# Antibody Fv design against a bacterial restriction endonuclease domain-containing protein

Sequence of the target, a restriction endonuclease domain-containing protein: MEIAASIAPEICVEIISEGNTKKEMEIKKLLYLEAKAIEVWFCEESGTMRFFNQQGELKQSLLVPDFPKQVKR

Starting Fv, with each chain numbered sequentially: VH: QVQLPESGPRLVKPSETLSLTCSVSGESVSTENRAWTWIRQHPGKGLEWIGNIDHTGSTYYSPSLKTRLTISIDTSKNQFYLRLNSATAADTAVYYCARGLAIFFNGRILFFAMDVWGQGTTVTVSS VL: DIVMTQSPLSLPVTPGEPASISCRSSQSLLNSDGLIYLDWYLQKPGQSPQLLIYLAKYLDSGVPDRFSGSGSGTYFTLKISRVEAEDVGVYYCMQSVQLPITFGQGTKVEIK

All structures and outcomes here come from computational prediction of the interface, and none was measured.

## CDR-L1 and the heavy-chain loops

Round 1 made the edit light D33->E in CDR-L1, where the aspartate rested against target L31. The prediction was essentially unchanged, so the starting design remained the reference, the best design so far. The longer glutamate only grazed target L31, E34 and A35, while heavy F105 picked up target Y32.

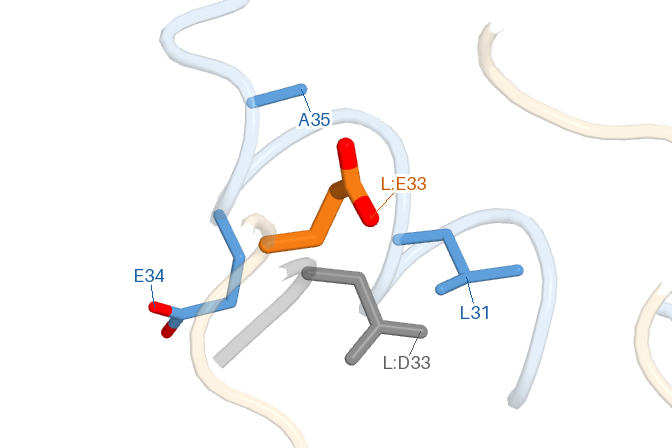
Light D33->E near target L31, E34 and A35, with the old side chain gray, the new one orange and target residues blue. Throughout, dashed lines are the polar contacts of just the one model drawn; the description keeps to bonds found in a majority of the models.

Round 2 tried heavy I103->F + heavy F104->M in CDR-H3. The isoleucine lay against target I27 and L31, and the phenylalanine brushed target M1, E2 and I3. The pair came out level with the reference and was dropped. Heavy F103 additionally reached target I3, E24 and K28, and heavy M104 skimmed target I3, so broader contact did not translate into a predicted benefit.

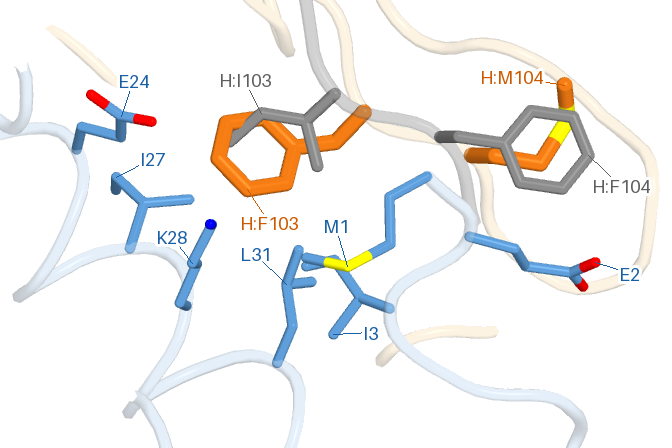
Heavy I103->F + heavy F104->M with target I3, E24, I27, K28 and L31.

Round 3 combined heavy N33->H + heavy D115->N. The CDR-H1 asparagine touched target E24 and hydrogen-bonded to target K28, while the CDR-H3 aspartate formed a salt bridge with target K23. A large predicted loss followed, and the Fv could not be placed reliably. Crowding by the histidine or removal of the charge may have been responsible.

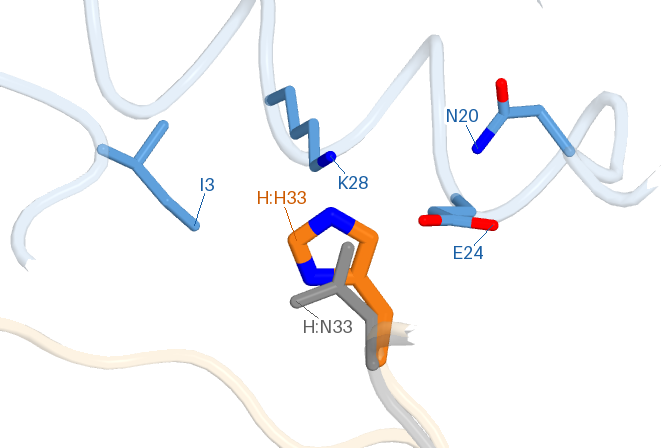
Heavy N33->H, overlaid on the reference pose, with target I3, N20, E24 and K28.

Round 4 paired heavy N33->L + light L35->I, changing the same asparagine and a CDR-L1 leucine that contacted target L30 and L31. The result was a predicted loss, again with no trustworthy pose. A leucine side chain cannot replace asparagine's hydrogen bond, although the altered branching at light 35 could also have mattered.

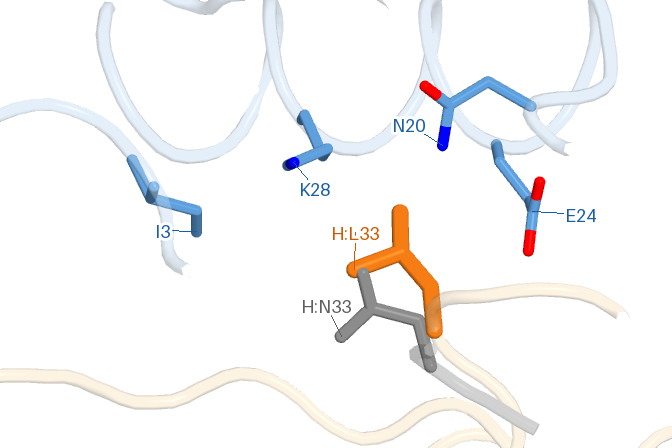
Heavy N33->L with target I3, N20, E24 and K28.

## The CDR-H3 tip and the rim of the site

Round 5 introduced heavy N106->R in CDR-H3, where the asparagine made only glancing contact with target S6. It gave a predicted gain and became the reference. The arginine merely brushed target A35, but heavy N33 gained a hydrogen bond to target E24, heavy F105 met target Y32, and heavy L110 met target L31. The benefit therefore seemed indirect, perhaps from the loop settling differently without the asparagine.

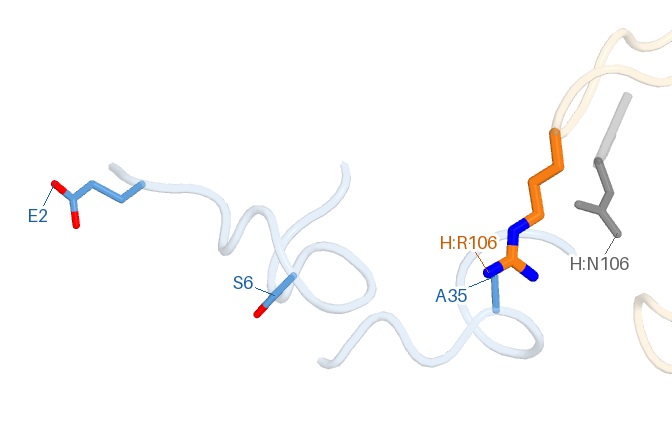
Heavy N106->R with target E2, S6 and A35.

Round 6 made heavy T31->Q + light L55->I. The CDR-H1 threonine sat against target G19, and the CDR-L2 leucine against target I27. Another predicted gain resulted, and both edits were carried forward. Each position kept its contact, and the glutamine added a hydrogen bond to the backbone of target G19. Its longer reach or the isoleucine's shape may have helped, but neither edit was tested alone.

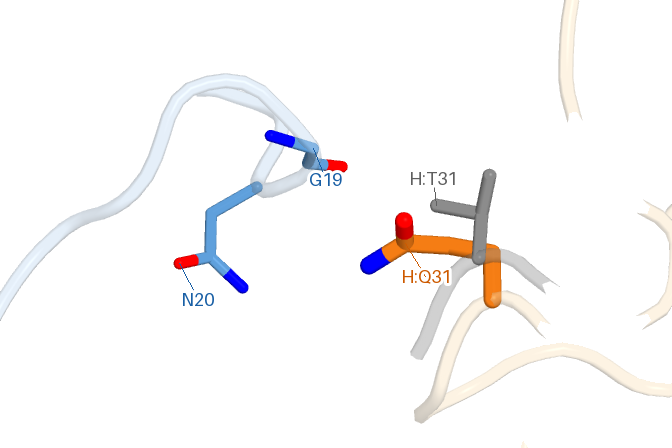
Heavy T31->Q with target G19 and N20.

Round 7 tested light N31->S, at a CDR-L1 position with no consistent target contact. The prediction hardly moved, and the reference stood. Serine did not engage the target either, which probably explained the indifference.

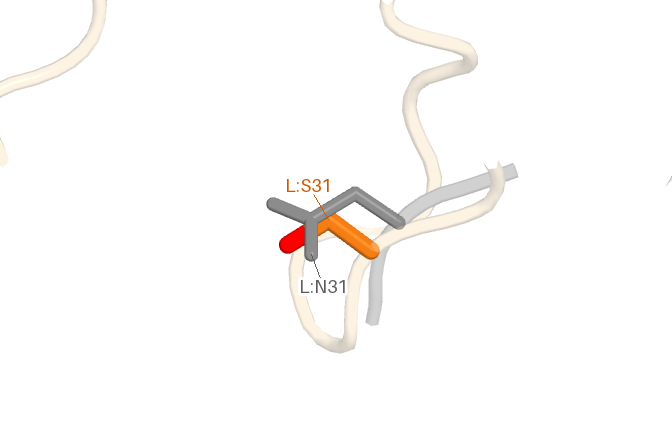
Light N31->S, with no target residue near enough to show.

In round 8, light D33->I + light Y58->F replaced the aspartate on target L31 and a CDR-L2 tyrosine on target L30. Neither gain nor loss was predicted, and the pair was set aside. The isoleucine only skimmed target L31 and E34. The phenylalanine stayed on target L30, suggesting that this contact relied on the ring more than the hydroxyl.

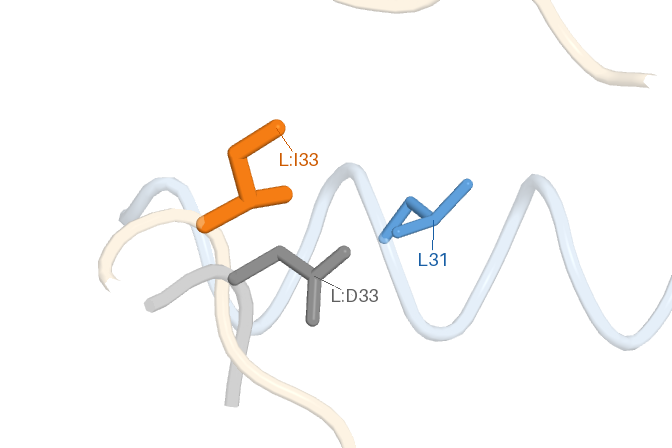
Light D33->I beside target L31.

## The helical face around target K23, I27 and L31

Round 9 applied heavy Q31->S + heavy F112->W. The glutamine touched target G19 and hydrogen-bonded to its backbone, and the CDR-H3 phenylalanine lay on target I27. The predicted loss was large. Serine lost hold of the target, while tryptophan spread over target K23, E24 and I27. Heavy I103 shifted from target I27 to L31, heavy F105 left target Y32, and heavy L110 left target L31. The bigger ring may have disturbed the loop, though its effect could not be separated from the serine's.

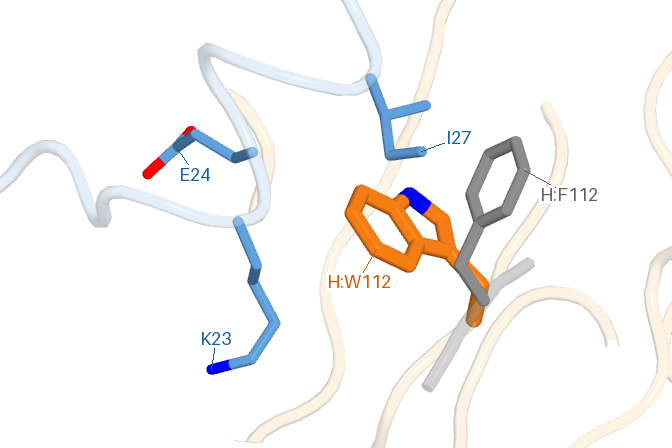
Heavy F112->W with target K23, E24 and I27.

Round 10 repeated light D33->E on the current reference, where the aspartate still contacted target L31. This time it produced a predicted loss. The glutamate also sat against target L31, so the contacts did not explain the difference from round 1.

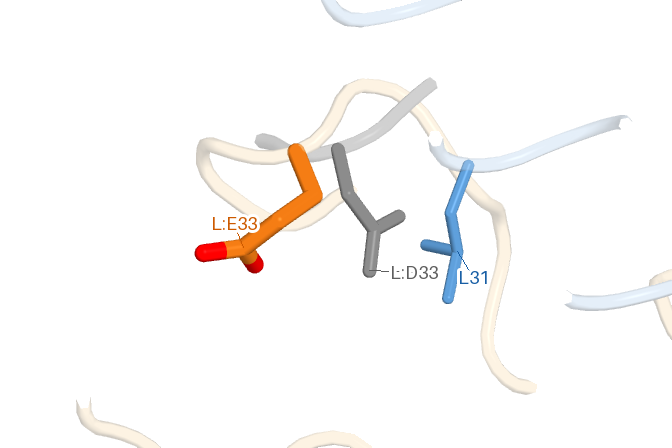
Light D33->E beside target L31.

Round 11 tried light Y54->R + light Y58->S. The first tyrosine, a framework residue, covered target K23 and I27, and the second covered target L30. The variant suffered a large predicted loss and had no dependable pose. Removing both rings probably stripped away hydrophobic packing, and the arginine may also have repelled target K23.

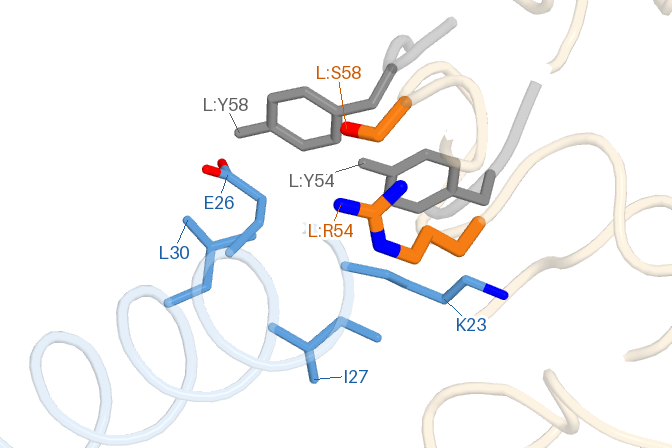
Light Y54->R + light Y58->S with target K23, E26, I27 and L30.

Round 12 made heavy A113->G in CDR-H3, where the alanine touched target K23. It roughly matched the reference and was not kept. The glycine backbone hydrogen-bonded to target K23, and new contacts joined light L51 to that lysine, heavy I103 to target L31, and light L35 to target E34. However, target K23 lost its contact with heavy L101 and its salt bridge with heavy D115, and heavy Q31 lost its hydrogen bond. These changes appeared to cancel.

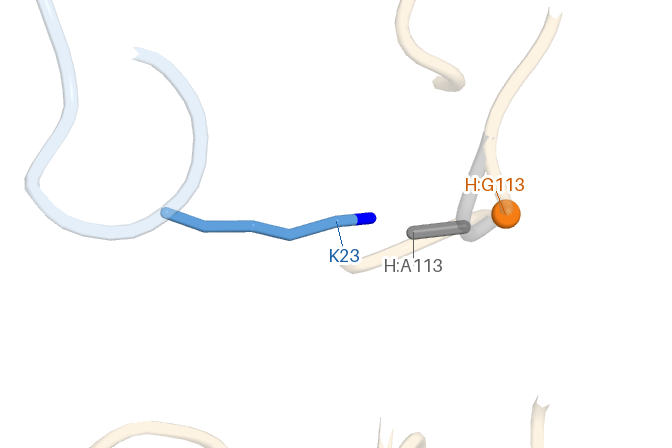
Heavy A113->G beside target K23.

Round 13 tested light Y37->H in CDR-L1, where the tyrosine just reached target L31. A predicted gain made this the reference. The histidine had no lasting target contact, but heavy R106 now settled against target A35. The smaller ring may have let neighbouring loops adjust, although the contacts offered no clear cause.

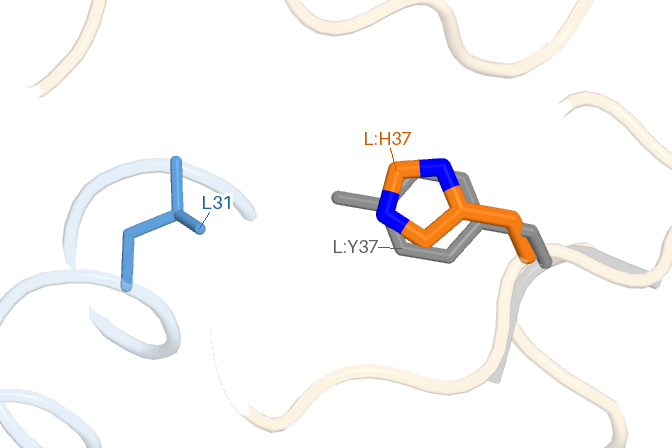
Light Y37->H with target L31.

## CDR-H1 and CDR-H3

Round 14 introduced heavy R34->Y in CDR-H1. The arginine hydrogen-bonded to the backbone of target G19 and formed a salt bridge with target E24. The edit led to a predicted loss. Tyrosine bonded to target T21 instead, and heavy N33 gained packing against target E24. Heavy E32 lost its hydrogen bond to target N20 and its proximity to the like-charged target E24, and heavy R106 left target A35. A neutral ring probably could not make up for the arginine's charge pairing.

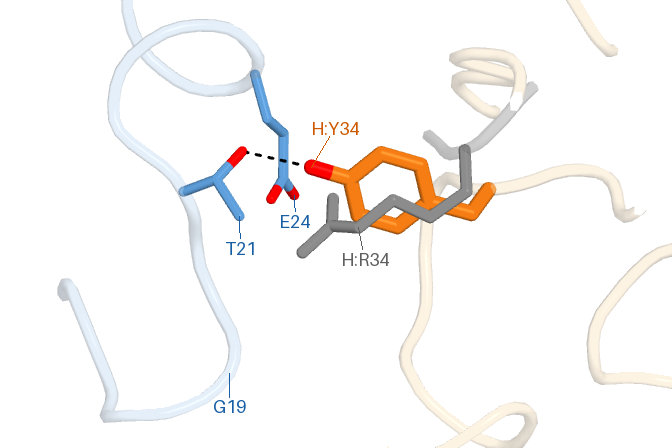
Heavy R34->Y with target G19, T21 and E24.

Round 15 made heavy L101->M in CDR-H3, where the leucine leaned on target E24. With no real change predicted, the leucine stayed. Methionine touched target K23, E24 and I27, but heavy A113 came off target K23, so the flexible chain seemed mostly to redistribute the packing.

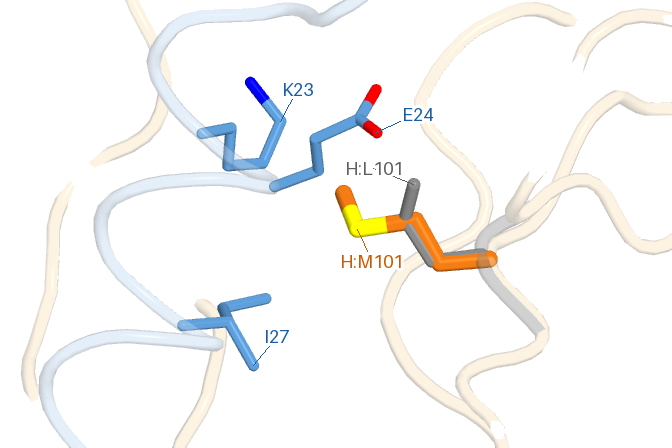
Heavy L101->M with target K23, E24 and I27.

Round 16 combined heavy L101->H + light D33->Y, replacing the leucine on target E24 and the aspartate on target L31. Together they caused a large predicted loss. The tyrosine kept target L31, but the histidine only grazed target T21, K23, E24 and I27, and heavy E32 drew away from target N20 and E24. A rigid, polar ring may have fitted poorly where leucine and methionine both served, though the tyrosine could have shared the blame.

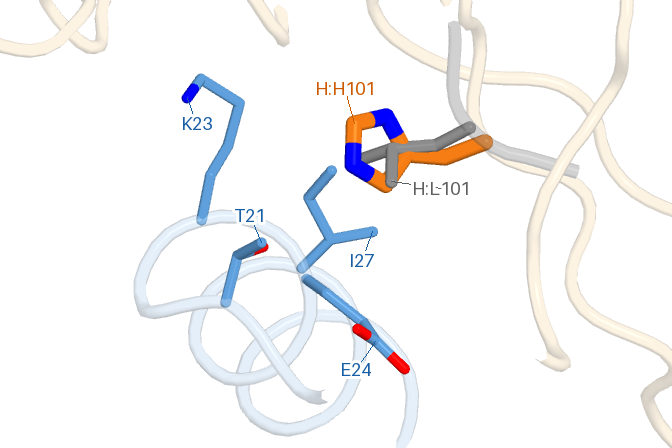
Heavy L101->H with target T21, K23, E24 and I27.

Round 17 tried heavy R106->G, removing the side chain that rested on target A35. The prediction held steady, and the reference kept its arginine. Glycine made no stable target contact, supporting the idea that the round 5 gain owed little to the arginine's own contacts.

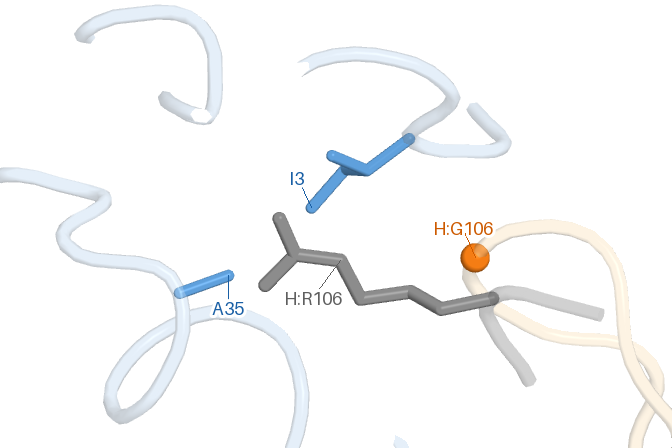
Heavy R106->G with target I3 and A35.

Round 18 tested heavy N33->Y, where the asparagine now hydrogen-bonded to target E24. The outcome was a predicted loss. Tyrosine lay against target E24 and K28 and hydrogen-bonded to the lysine, while heavy I103 lost target K28 and heavy E32 was no longer near target E24. Like the histidine and leucine tried earlier, it may have failed to reproduce the fit of a compact amide.

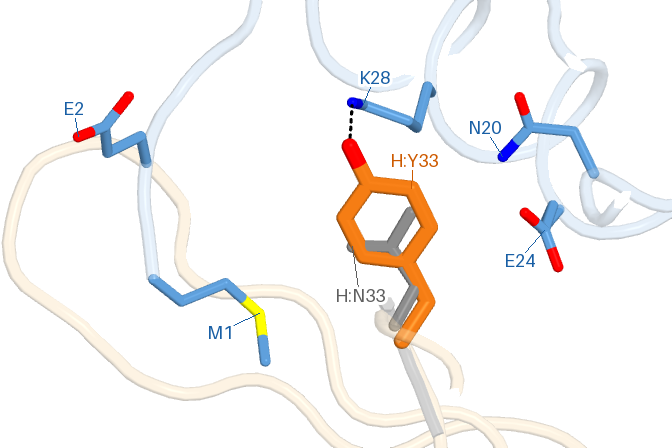
Heavy N33->Y with target M1, E2, N20, E24 and K28.

## The whole interface

The best design was the reference from round 13, carrying heavy T31->Q + heavy N106->R + light Y37->H + light L55->I. It showed a large predicted gain over the start and a confidently modelled interface.

Final Fv: VH: QVQLPESGPRLVKPSETLSLTCSVSGESVSQENRAWTWIRQHPGKGLEWIGNIDHTGSTYYSPSLKTRLTISIDTSKNQFYLRLNSATAADTAVYYCARGLAIFFRGRILFFAMDVWGQGTTVTVSS VL: DIVMTQSPLSLPVTPGEPASISCRSSQSLLNSDGLIHLDWYLQKPGQSPQLLIYIAKYLDSGVPDRFSGSGSGTYFTLKISRVEAEDVGVYYCMQSVQLPITFGQGTKVEIK

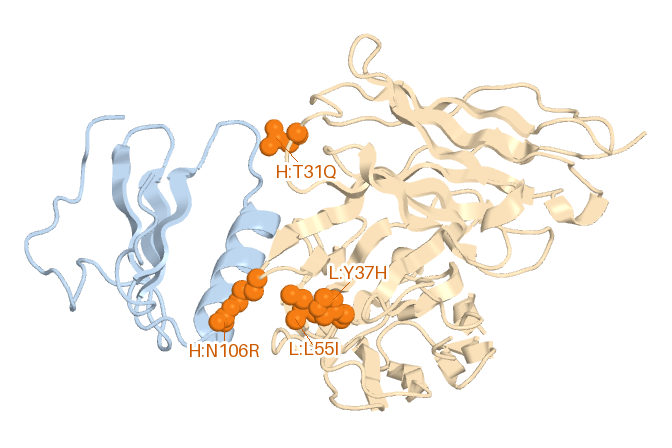
The final complex, with the target pale blue, the binder pale orange and side chains that differ from the start as orange spheres.

The predictions favored hydrophobic cover over target I27, L30, L31, Y32 and A35. Aliphatic side chains at heavy 103 and 110 and light 35 and 55 supplied it, together with aromatic rings at heavy 105 and 112 and light 54 and 58. Beside that patch they favored complementary polar groups: a small amide at heavy 33 and an arginine at heavy 34 for target E24, with that arginine and heavy Q31 and E32 meeting the target loop at G19 and N20. Acidic heavy D115 and light D60 paired with target K23, although other contacts seemed able to offset the heavy-chain bridge.

Heavy 101 accepted leucine or methionine, heavy 113 alanine or glycine, and heavy 106 arginine or glycine. The single edits with predicted gains lay at the fringe of the site, and extra contact in its centre was no guarantee of improvement.

The predictions disfavored tyrosine at heavy 33 or 34 and, in the later background, glutamate at light 33. On the weaker evidence of paired edits, they also argued against histidine or leucine at heavy 33, histidine at heavy 101, tryptophan at heavy 112, and removing the rings at light 54 and 58 together.